Client: My target is a protein of the BolA/IbaG family, from Gammaproteobacteria, a family tied to iron-sulfur metabolism. The sequence I have may be only one domain of it. I want to improve an 87-residue minibinder against it, one mutant at a time, each built on the best design so far, which I call the baseline.
Target sequence: MQDTIAKRLREAIAVEHLEVNMDGDRCALLVVSDAFEGLNAVKRQQLVYQHIGEFISSGEIHAVSINALTGAQWRAK
Starting binder: MKNIKNLSKFEKKILEVLKRAKKRLIEKGIYGNDMFEMLDALEKALEEAGLDAEESDEIANFFFEVAGEGYEGVIDAYDKAIEELLQ

Co-folded model of the target and the binder:
């Protein structure tokens, strides 16, 4: 499941860095992309959710935690 | 144990946003786990509150942090966030 989610996100979003961690049906995502520039917190969540919504609908993912950062935000950490 | 009287001014804004978003989902009959409807309800509640970008992001991130711990449906996600705020 982790590899499937990662492939879907890399195909949909130009990611600089991506971490996908599954714990049962819970999913924690760290998505680093300049695609988030200019987007508020809700819009960043929407951008990511639109590409993984089928996994939620199927029940393969029940809870999702998304940390969506620009490259600049990631490097400033 | 917190109650409404002990909330900061900003925490009261959080509560109002969460309550508006939940009400919108109920009015639309959204009781399942439609993540797009959950996010749309939050976005509209934030816009209706007239908050600046920083306040809006802080409230949204509070909700996402709580929702990331798990919930049974989109209404439950908002209920859990309200419960966390009032703890």
């Amino acid at each position: 499941m982790q590899d499937t989610i990662a492939k879907r996100l890399r195909e949909a979003i130009a990611v600089e860095h991506l971490e996908v961690n599954m714990d049962g049906d819970r999913c924690a995502l760290l998505v680093v992309s300049d695609a988030f520039e200019g987007l508020n917190a809700v819009k960043r969540q929407q951008l990511v959710y639109q590409h993984i919504g089928e996994f939620i609908s199927s029940g393969e993912i029940h809870a999702v935690s998304i940390n969506a950062l620009t490259g600049a935000q990631w490097r400033a950490k | 144990m917190k109650n409404i009287k002990n909330l900061s001014k900003f925490e009261k804004k959080i509560l109002e946003v969460l309550k508006r978003a939940k009400k919108r989902l109920i009015e639309k009959g959204i009781y399942g786990n439609d993540m797009f409807e959950m996010l749309d309800a939050l976005e509209k509640a934030l816009e209706e509150a007239g908050l600046d970008a920083e306040e809006s992001d802080e409230i949204a991130n509070f909700f996402f942090e709580v929702a990331g711990e798990g919930y049974e449906g989109v209404i439950d996600a908002y209920d859990k966030a309200i419960e966390e705020l009032l703890q």
What does the site look like?

Consultant: First, a caution: every structure and binding outcome here is computed, and nothing has been measured. The modelled site combines a helical stretch of the target (A41, V42, K43, Q45, Q46, Y49, I56) with strand residues (R26, C27, A28, A63, V64, S65, I66) and the loop residues N40, I61 and H62. Much of it is nonpolar, with positive charges at R26 and K43.

The starting binder covers it with three elements. Helix 2 brings M35, F36, L39, L42 and E43, mostly against the target's helical stretch. Helix 3 brings D57 and F64 to the target's N40, A41, V42 and Q45. A loop places E69 by the target's R26 and Y71 by its H62.

Client: Position 46 of the binder is in helix 2. Should I prioritize L to V at position 46 when choosing which binders to make?

Consultant: No, deprioritize it; predicted binding falls. The binder's L46 only grazes the target's V42, and V46 makes no lasting contact at all. The backbone H-bond from the binder's Y71 to the target's H62 also disappears. Valine is shorter than leucine, which probably explains the lost touch at V42. The baseline stays as it is.

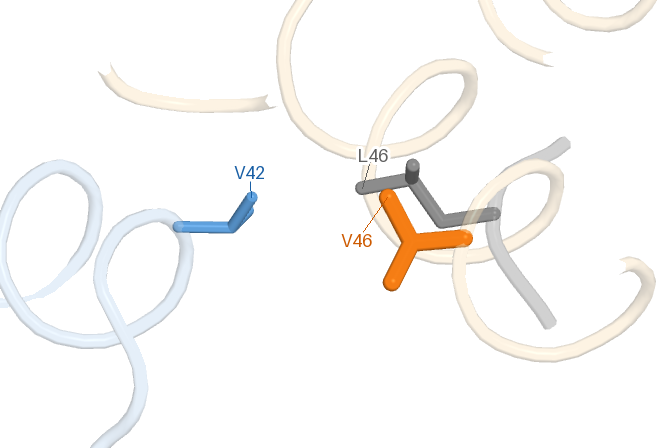
Close-up of L to V at position 46 beside the target's V42, with the old side chain in gray, the new one in orange and the target in blue. The close-ups each come from a single predicted structure, whose polar contacts are dashed; some don't hold up in repeat predictions, and the text doesn't count them.

Client: In helix 3, I have F to R at position 64. Does this mutant lose or gain affinity relative to the baseline?

Consultant: It is predicted to lose affinity. F64 lies against the target's A41, V42 and Q45. With R64, the model gives no reliable placement for the mutant, so its new contacts can't be read. A likely reason is that a charged side chain is a poor substitute for a nonpolar ring beside A41 and V42. The baseline is unchanged.

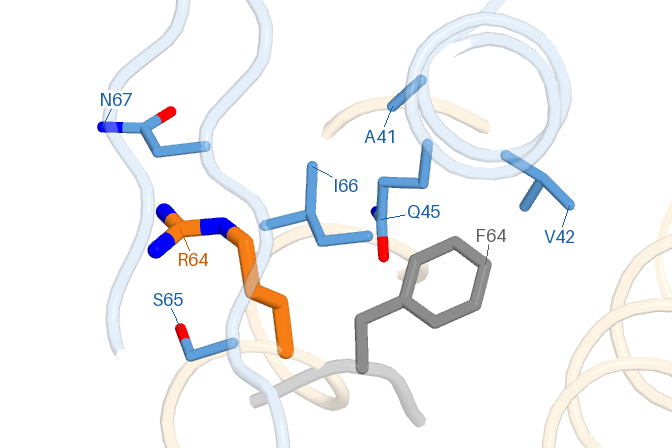
Close-up of F to R at position 64, with the target's A41, V42, Q45, S65, I66 and N67.

Client: Position 69 is in the binder's loop. Compared with the baseline, does E to D at position 69 improve binding to the target?

Consultant: No, predicted binding is on a par. E69 holds the target's R26 through a backbone H-bond, and D69 keeps it. That fits the chemistry: the bond doesn't come from the side chain, and the negative charge is retained. The mutation isn't carried forward on its own.

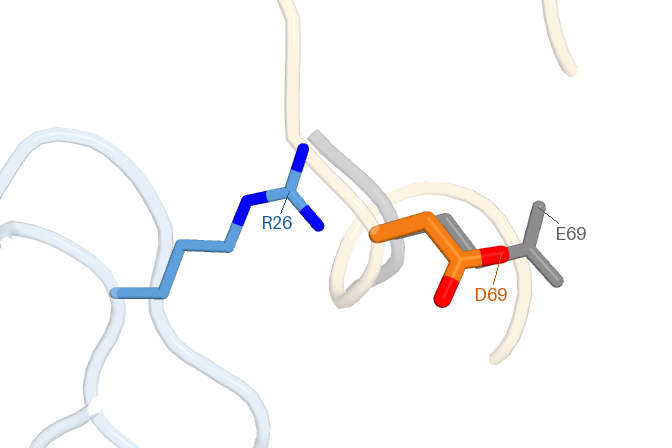
Close-up of E to D at position 69, with the target's R26.

Client: Now a double mutant in that loop: E to D at position 69 with G to E at position 70. Better binder, worse binder, or equivalent?

Consultant: Better binder, by prediction, and it becomes the baseline. D69 keeps its backbone H-bond to the target's R26 and now also packs against R26, A63 and V64. E70 itself does little, grazing R26 where G70 grazed both R26 and A63. Its neighbors change more: Y71 gains a backbone H-bond to R26 and packs on A63, while E72 forms a salt bridge with R26. Extra negative charge near R26 may help. E to D alone is neutral, so the gain points to G to E or to the pair, and G to E hasn't been tried alone.

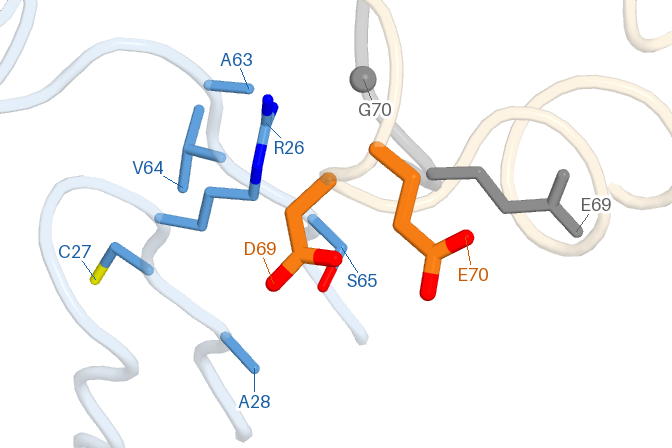
Close-up of E to D at position 69 and G to E at position 70, with the target's R26, C27, A28, A63, V64 and S65.

Client: Back in helix 3, I'm planning to introduce A to L at position 60. What happens to binding?

Consultant: Predicted binding decreases, and by a lot. A60 lightly touches the target's A41 and V42. The L60 mutant has no dependable modelled position, so there are no new contacts to compare. Leucine is much larger than alanine, and there may be no room for it this close to the target. The baseline stands.

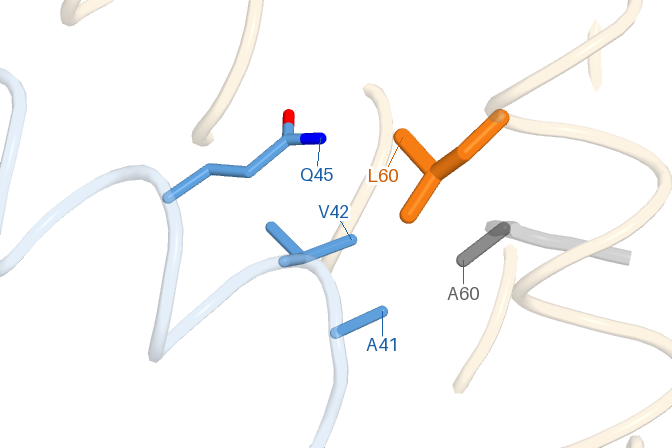
Close-up of A to L at position 60, with the target's A41, V42 and Q45.

Client: In helix 2, should I prioritize the double mutant with L to N at position 39 and L to I at position 46?

Consultant: No, deprioritize it; binding is predicted to fall sharply. In the baseline, L39 packs on the target's Q45 and Q46, and L46 just reaches V42. The model can't place the double mutant with confidence. Asparagine's polarity is a plausible problem where leucine makes nonpolar contact, but the two mutations come together, so neither can be blamed alone. The baseline is kept.

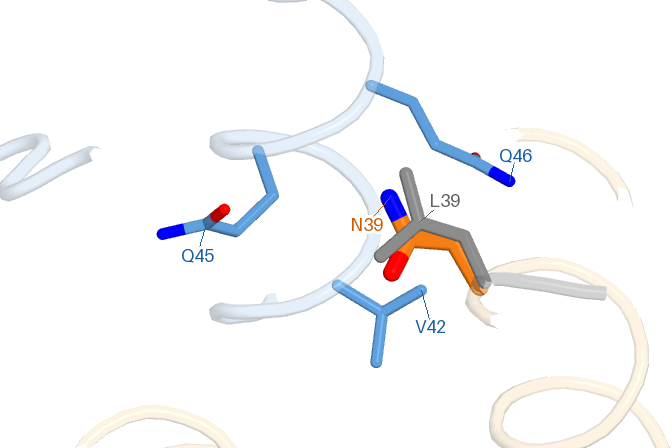
Close-up of L to N at position 39, with the target's V42, Q45 and Q46.

Client: In the loop, does E to Q at position 72 lose or gain affinity relative to the baseline?

Consultant: It loses affinity, by prediction. E72 has a salt bridge with the target's R26 and a backbone H-bond to H62; Q72 holds neither. The side-chain H-bond from the binder's N33 to the backbone of H62 goes too, as does D69's packing on R26 and A63. Glutamine is uncharged, so it can't replace the salt bridge, which probably accounts for part of the loss. The baseline remains.

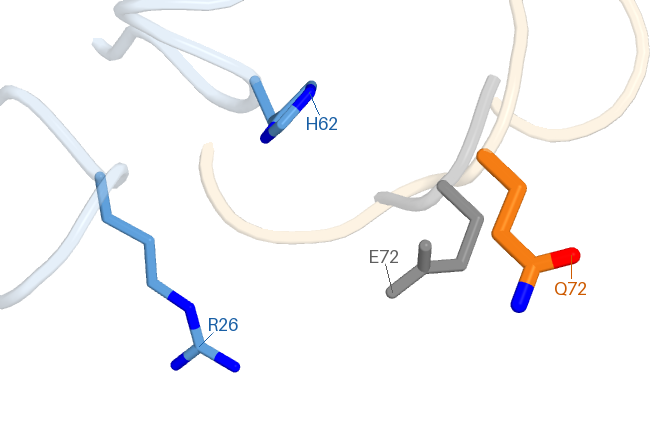
Close-up of E to Q at position 72, with the target's R26 and H62.

Client: Next, N to D at position 33, in a loop, together with F to L at position 36, in helix 2. Does this mutant have improved binding compared with the baseline?

Consultant: No, predicted binding declines. N33's side chain H-bonds to the backbone of the target's H62, and D33 makes no lasting contact. L36 still packs on Y49, as F36 does. Elsewhere, D69 gains a salt bridge with R26 but leaves A63 and V64, and Y71 loses its backbone H-bond to R26. The lost contact at H62 may matter, but this pair can't show which mutation costs more. The baseline doesn't change.

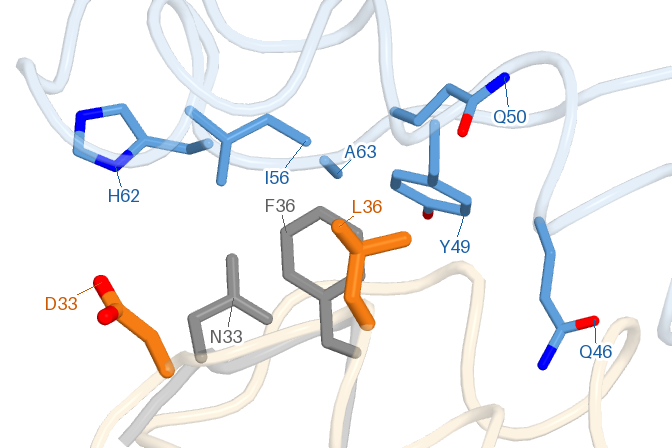
Close-up of N to D at position 33 and F to L at position 36, with the target's Q46, Y49, Q50, I56, H62 and A63.

Client: Consider D to L at position 69, in the loop. Better binder, worse binder, or equivalent?

Consultant: Worse binder, by prediction. D69 has its backbone H-bond to the target's R26 and packs on R26, A63 and V64; L69 only brushes A63. The loop's other ties suffer as well: Y71 loses its backbone H-bonds to R26 and H62, and E72 loses its salt bridge with R26. Leucine lacks the negative charge that suits a spot beside an arginine, a likely contributor. The baseline stays.

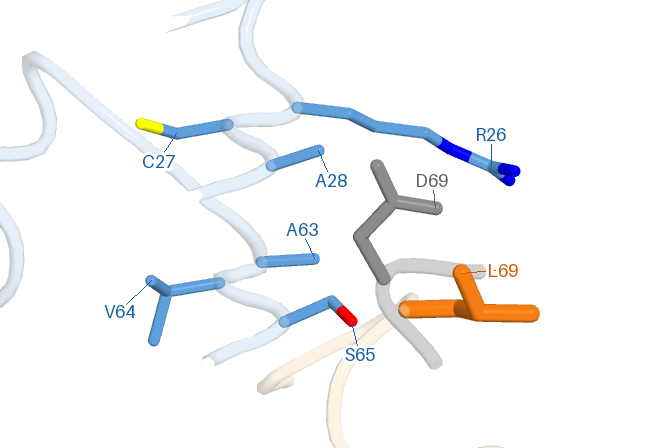
Close-up of D to L at position 69, with the target's R26, C27, A28, A63, V64 and S65.

Client: At the start of helix 2, I'm planning to introduce M to L at position 35. What happens to binding?

Consultant: Binding is predicted to decrease. M35 packs on the target's Y49 and V64, whereas L35 packs on Y49 and I56. In the loop, D69 no longer packs on R26 or V64, and Y71 drops its backbone H-bond to R26. Both side chains are nonpolar, so the difference may lie in shape: leucine is branched and shorter than methionine. The baseline holds.

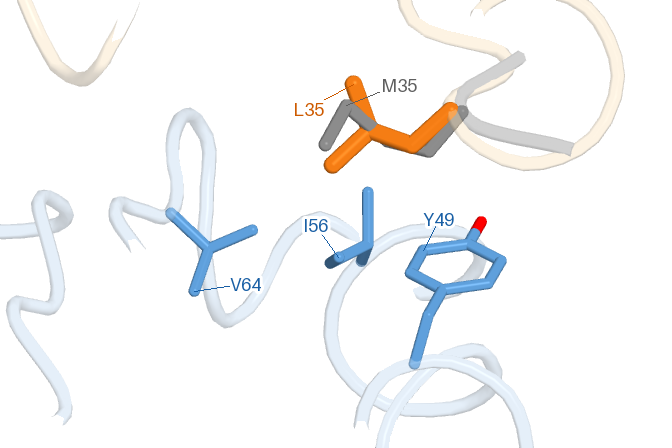
Close-up of M to L at position 35, with the target's Y49, I56 and V64.

Client: At the same position, should I prioritize M to F at position 35?

Consultant: Yes, prioritize it; predicted binding rises, and this mutant is the new baseline. F35 keeps M35's contacts with the target's Y49 and V64 and adds I66. N33 now packs on H62, and E70 gains a backbone H-bond to R26, though D69 gives up its contact with A63. The large aromatic ring probably covers more of this nonpolar surface.

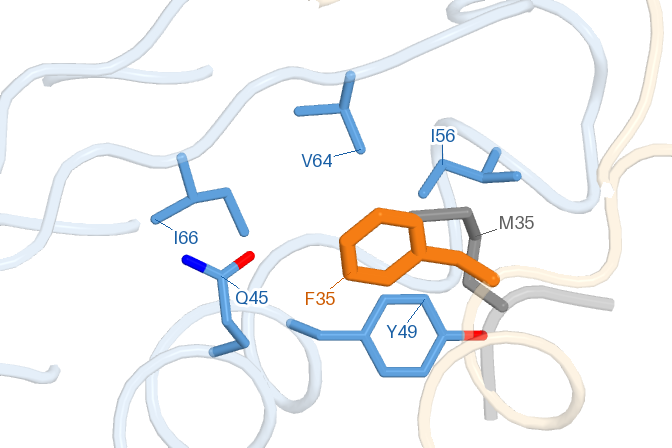
Close-up of M to F at position 35, with the target's Q45, Y49, I56, V64 and I66.

Client: With F35 in place, I return to position 46 in helix 2. Does L to F at position 46 lose or gain affinity relative to the baseline?

Consultant: It is predicted to lose a great deal of affinity. L46 makes only a light contact with the target's V42, and the model finds no trustworthy position for the F46 mutant. The bulkier ring may simply not fit. The baseline is retained.

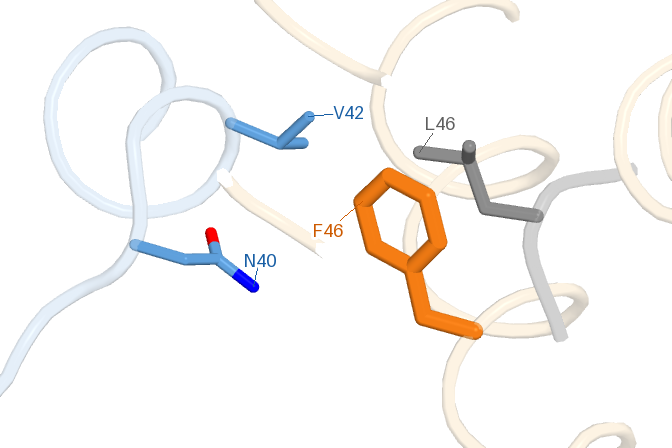
Close-up of L to F at position 46, with the target's N40 and V42.

Client: Now F to L at position 36, this time alone. Does it improve binding compared with the baseline?

Consultant: No, predicted binding declines. F36 packs on the target's Y49, and so does L36; D69 even gains a contact with S65. The listed contacts therefore don't explain the loss. One possibility is that leucine, having no aromatic ring, makes a poorer partner for the tyrosine. This shows a cost for the mutation by itself, though the earlier pair with N to D at position 33 was judged on a different baseline. The current one stays.

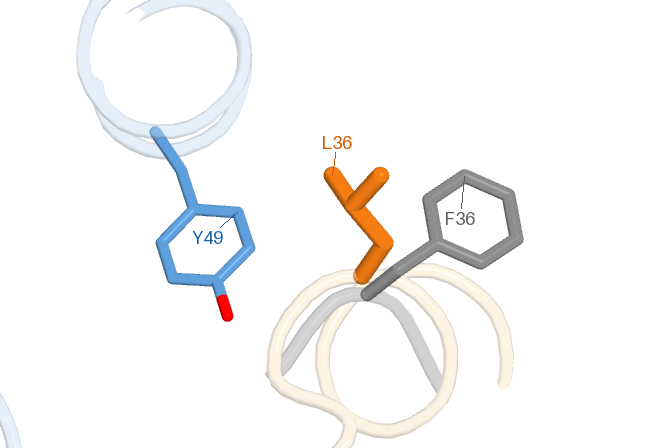
Close-up of F to L at position 36, with the target's Y49.

Client: Here is another helix 2 pair: F to L at position 35 and E to I at position 43. Better binder, worse binder, or equivalent?

Consultant: Worse binder, by a wide predicted margin. F35 packs on the target's Y49, V64 and I66. E43 packs on V42, forms a salt bridge with K43 and H-bonds to Q46. The mutant's own pose is too uncertain to read. Isoleucine can't form a salt bridge, which likely hurts beside K43, but the shares of the two mutations remain unknown. The baseline is untouched.

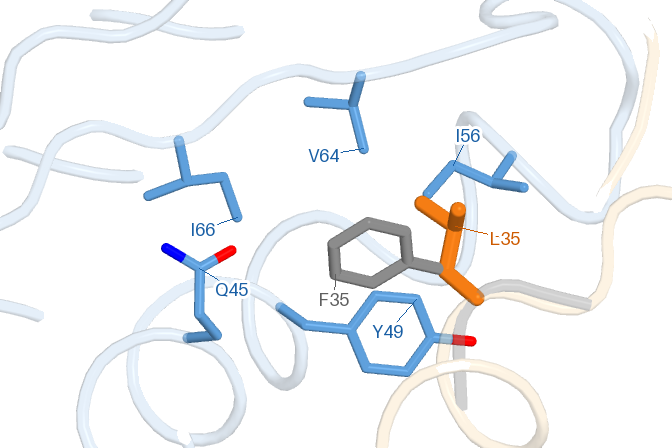
Close-up of F to L at position 35, with the variant laid onto the earlier design's pose, and the target's Q45, Y49, I56, V64 and I66.

Client: In helix 3, I'm planning to introduce D to H at position 57. What happens to binding?

Consultant: Predicted binding drops steeply. D57 packs on the target's N40 and A41, and its side chain H-bonds to the backbone of A41. No firm placement emerges for the H57 mutant. Histidine is bulkier and lacks aspartate's negative charge, so it probably can't take over that role. The baseline continues.

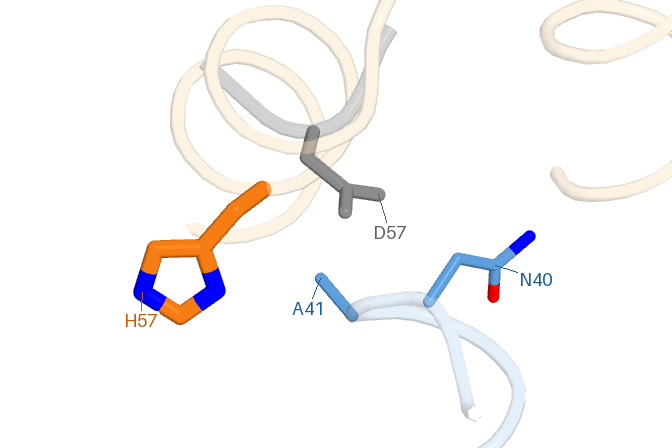
Close-up of D to H at position 57, with the target's N40 and A41.

Client: And should I prioritize D to R at position 57?

Consultant: No, deprioritize it; here too, binding is predicted to fall heavily. The same D57 contacts with N40 and A41 are at stake, and again the mutant can't be positioned reliably. Arginine is much longer and reverses the charge, a likely reason for the loss. The baseline is as before.

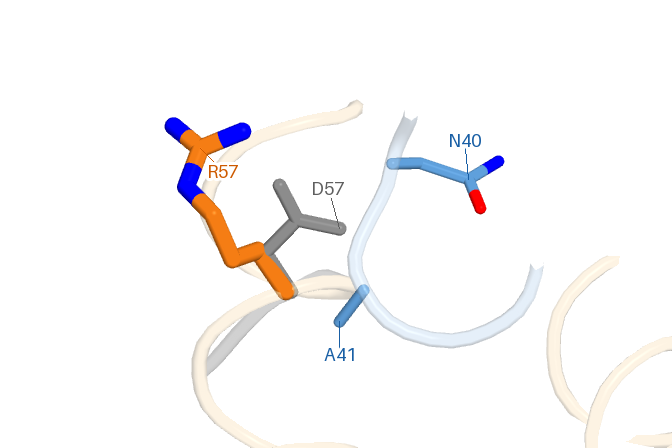
Close-up of D to R at position 57, with the variant laid onto the earlier design's pose, and the target's N40 and A41.

Client: In helix 1, does F to M at position 10 lose or gain affinity relative to the baseline?

Consultant: It gains affinity, by a large predicted margin, and becomes the baseline. Neither F10 nor M10 makes a lasting contact with the target, so the contacts don't explain the gain. An indirect effect through the binder's own structure is possible, but that is a guess.

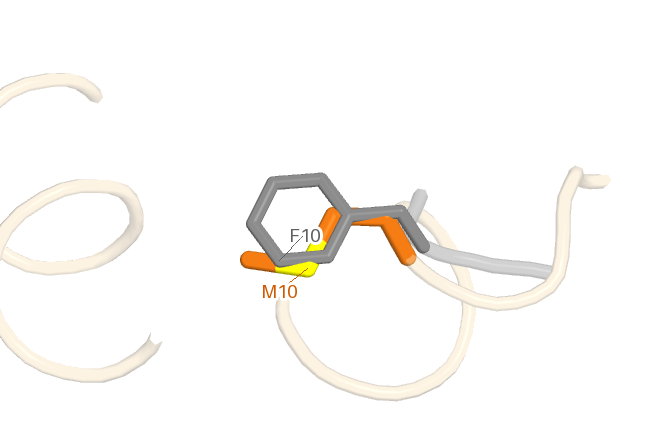
Close-up of F to M at position 10, where no target residue is close enough to be drawn.

Client: That completes my set. Which design is best overall?

Consultant: The one that now stands as the baseline, carrying F10M, M35F, E69D and G70E. It is predicted to bind far better than the starting binder, and its modelled interface is confident.
Final binder: MKNIKNLSKMEKKILEVLKRAKKRLIEKGIYGNDFFEMLDALEKALEEAGLDAEESDEIANFFFEVAGDEYEGVIDAYDKAIEELLQ

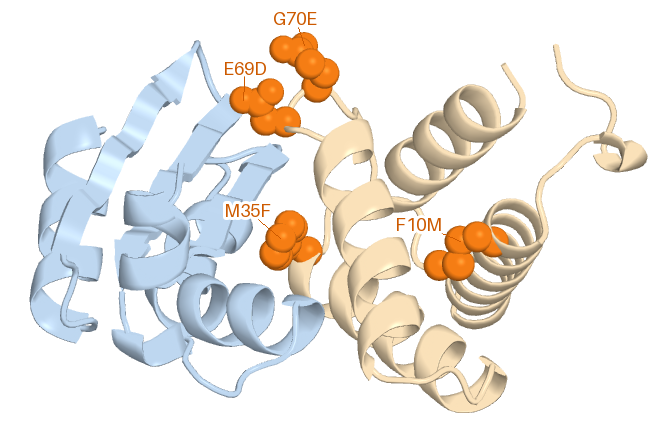
The whole final complex, with the target in pale blue, the binder in pale orange and the side chains that differ from the start as orange spheres.

Client: So what does this target want from a binder?

Consultant: The predictions favor a nonpolar helix 2 face against the target's helical stretch. Position 35 wants a large aromatic: phenylalanine beats methionine, and leucine falls below methionine. Position 36 also favors phenylalanine, facing Y49. Leucines at 39 and 42 pack on Q45, Q46 and V42; asparagine at 39 looks unwise, though it was tried only alongside a second mutation. Position 46 favors leucine, since valine and phenylalanine both do worse.

On helix 3, keep phenylalanine at 64, small alanine at 60 and aspartate at 57, which holds the backbone of A41.

Charges should oppose the target's. Glutamate at 43 pairs with K43, though its replacement was tested only in a pair. Around R26, glutamate at 72 matters, and position 69 accepts either acid but not leucine. Glutamate at 70 is promising, with its separate effect unproven. Asparagine at 33 is worth keeping for H62, with the same doubt about aspartate there.

Avoid arginine at 57 or 64, added bulk at 46 or 60, and the loss of acidic side chains facing R26. Methionine at 10 is favored too, but as an unexplained gain away from the interface, not as a rule about the target's surface.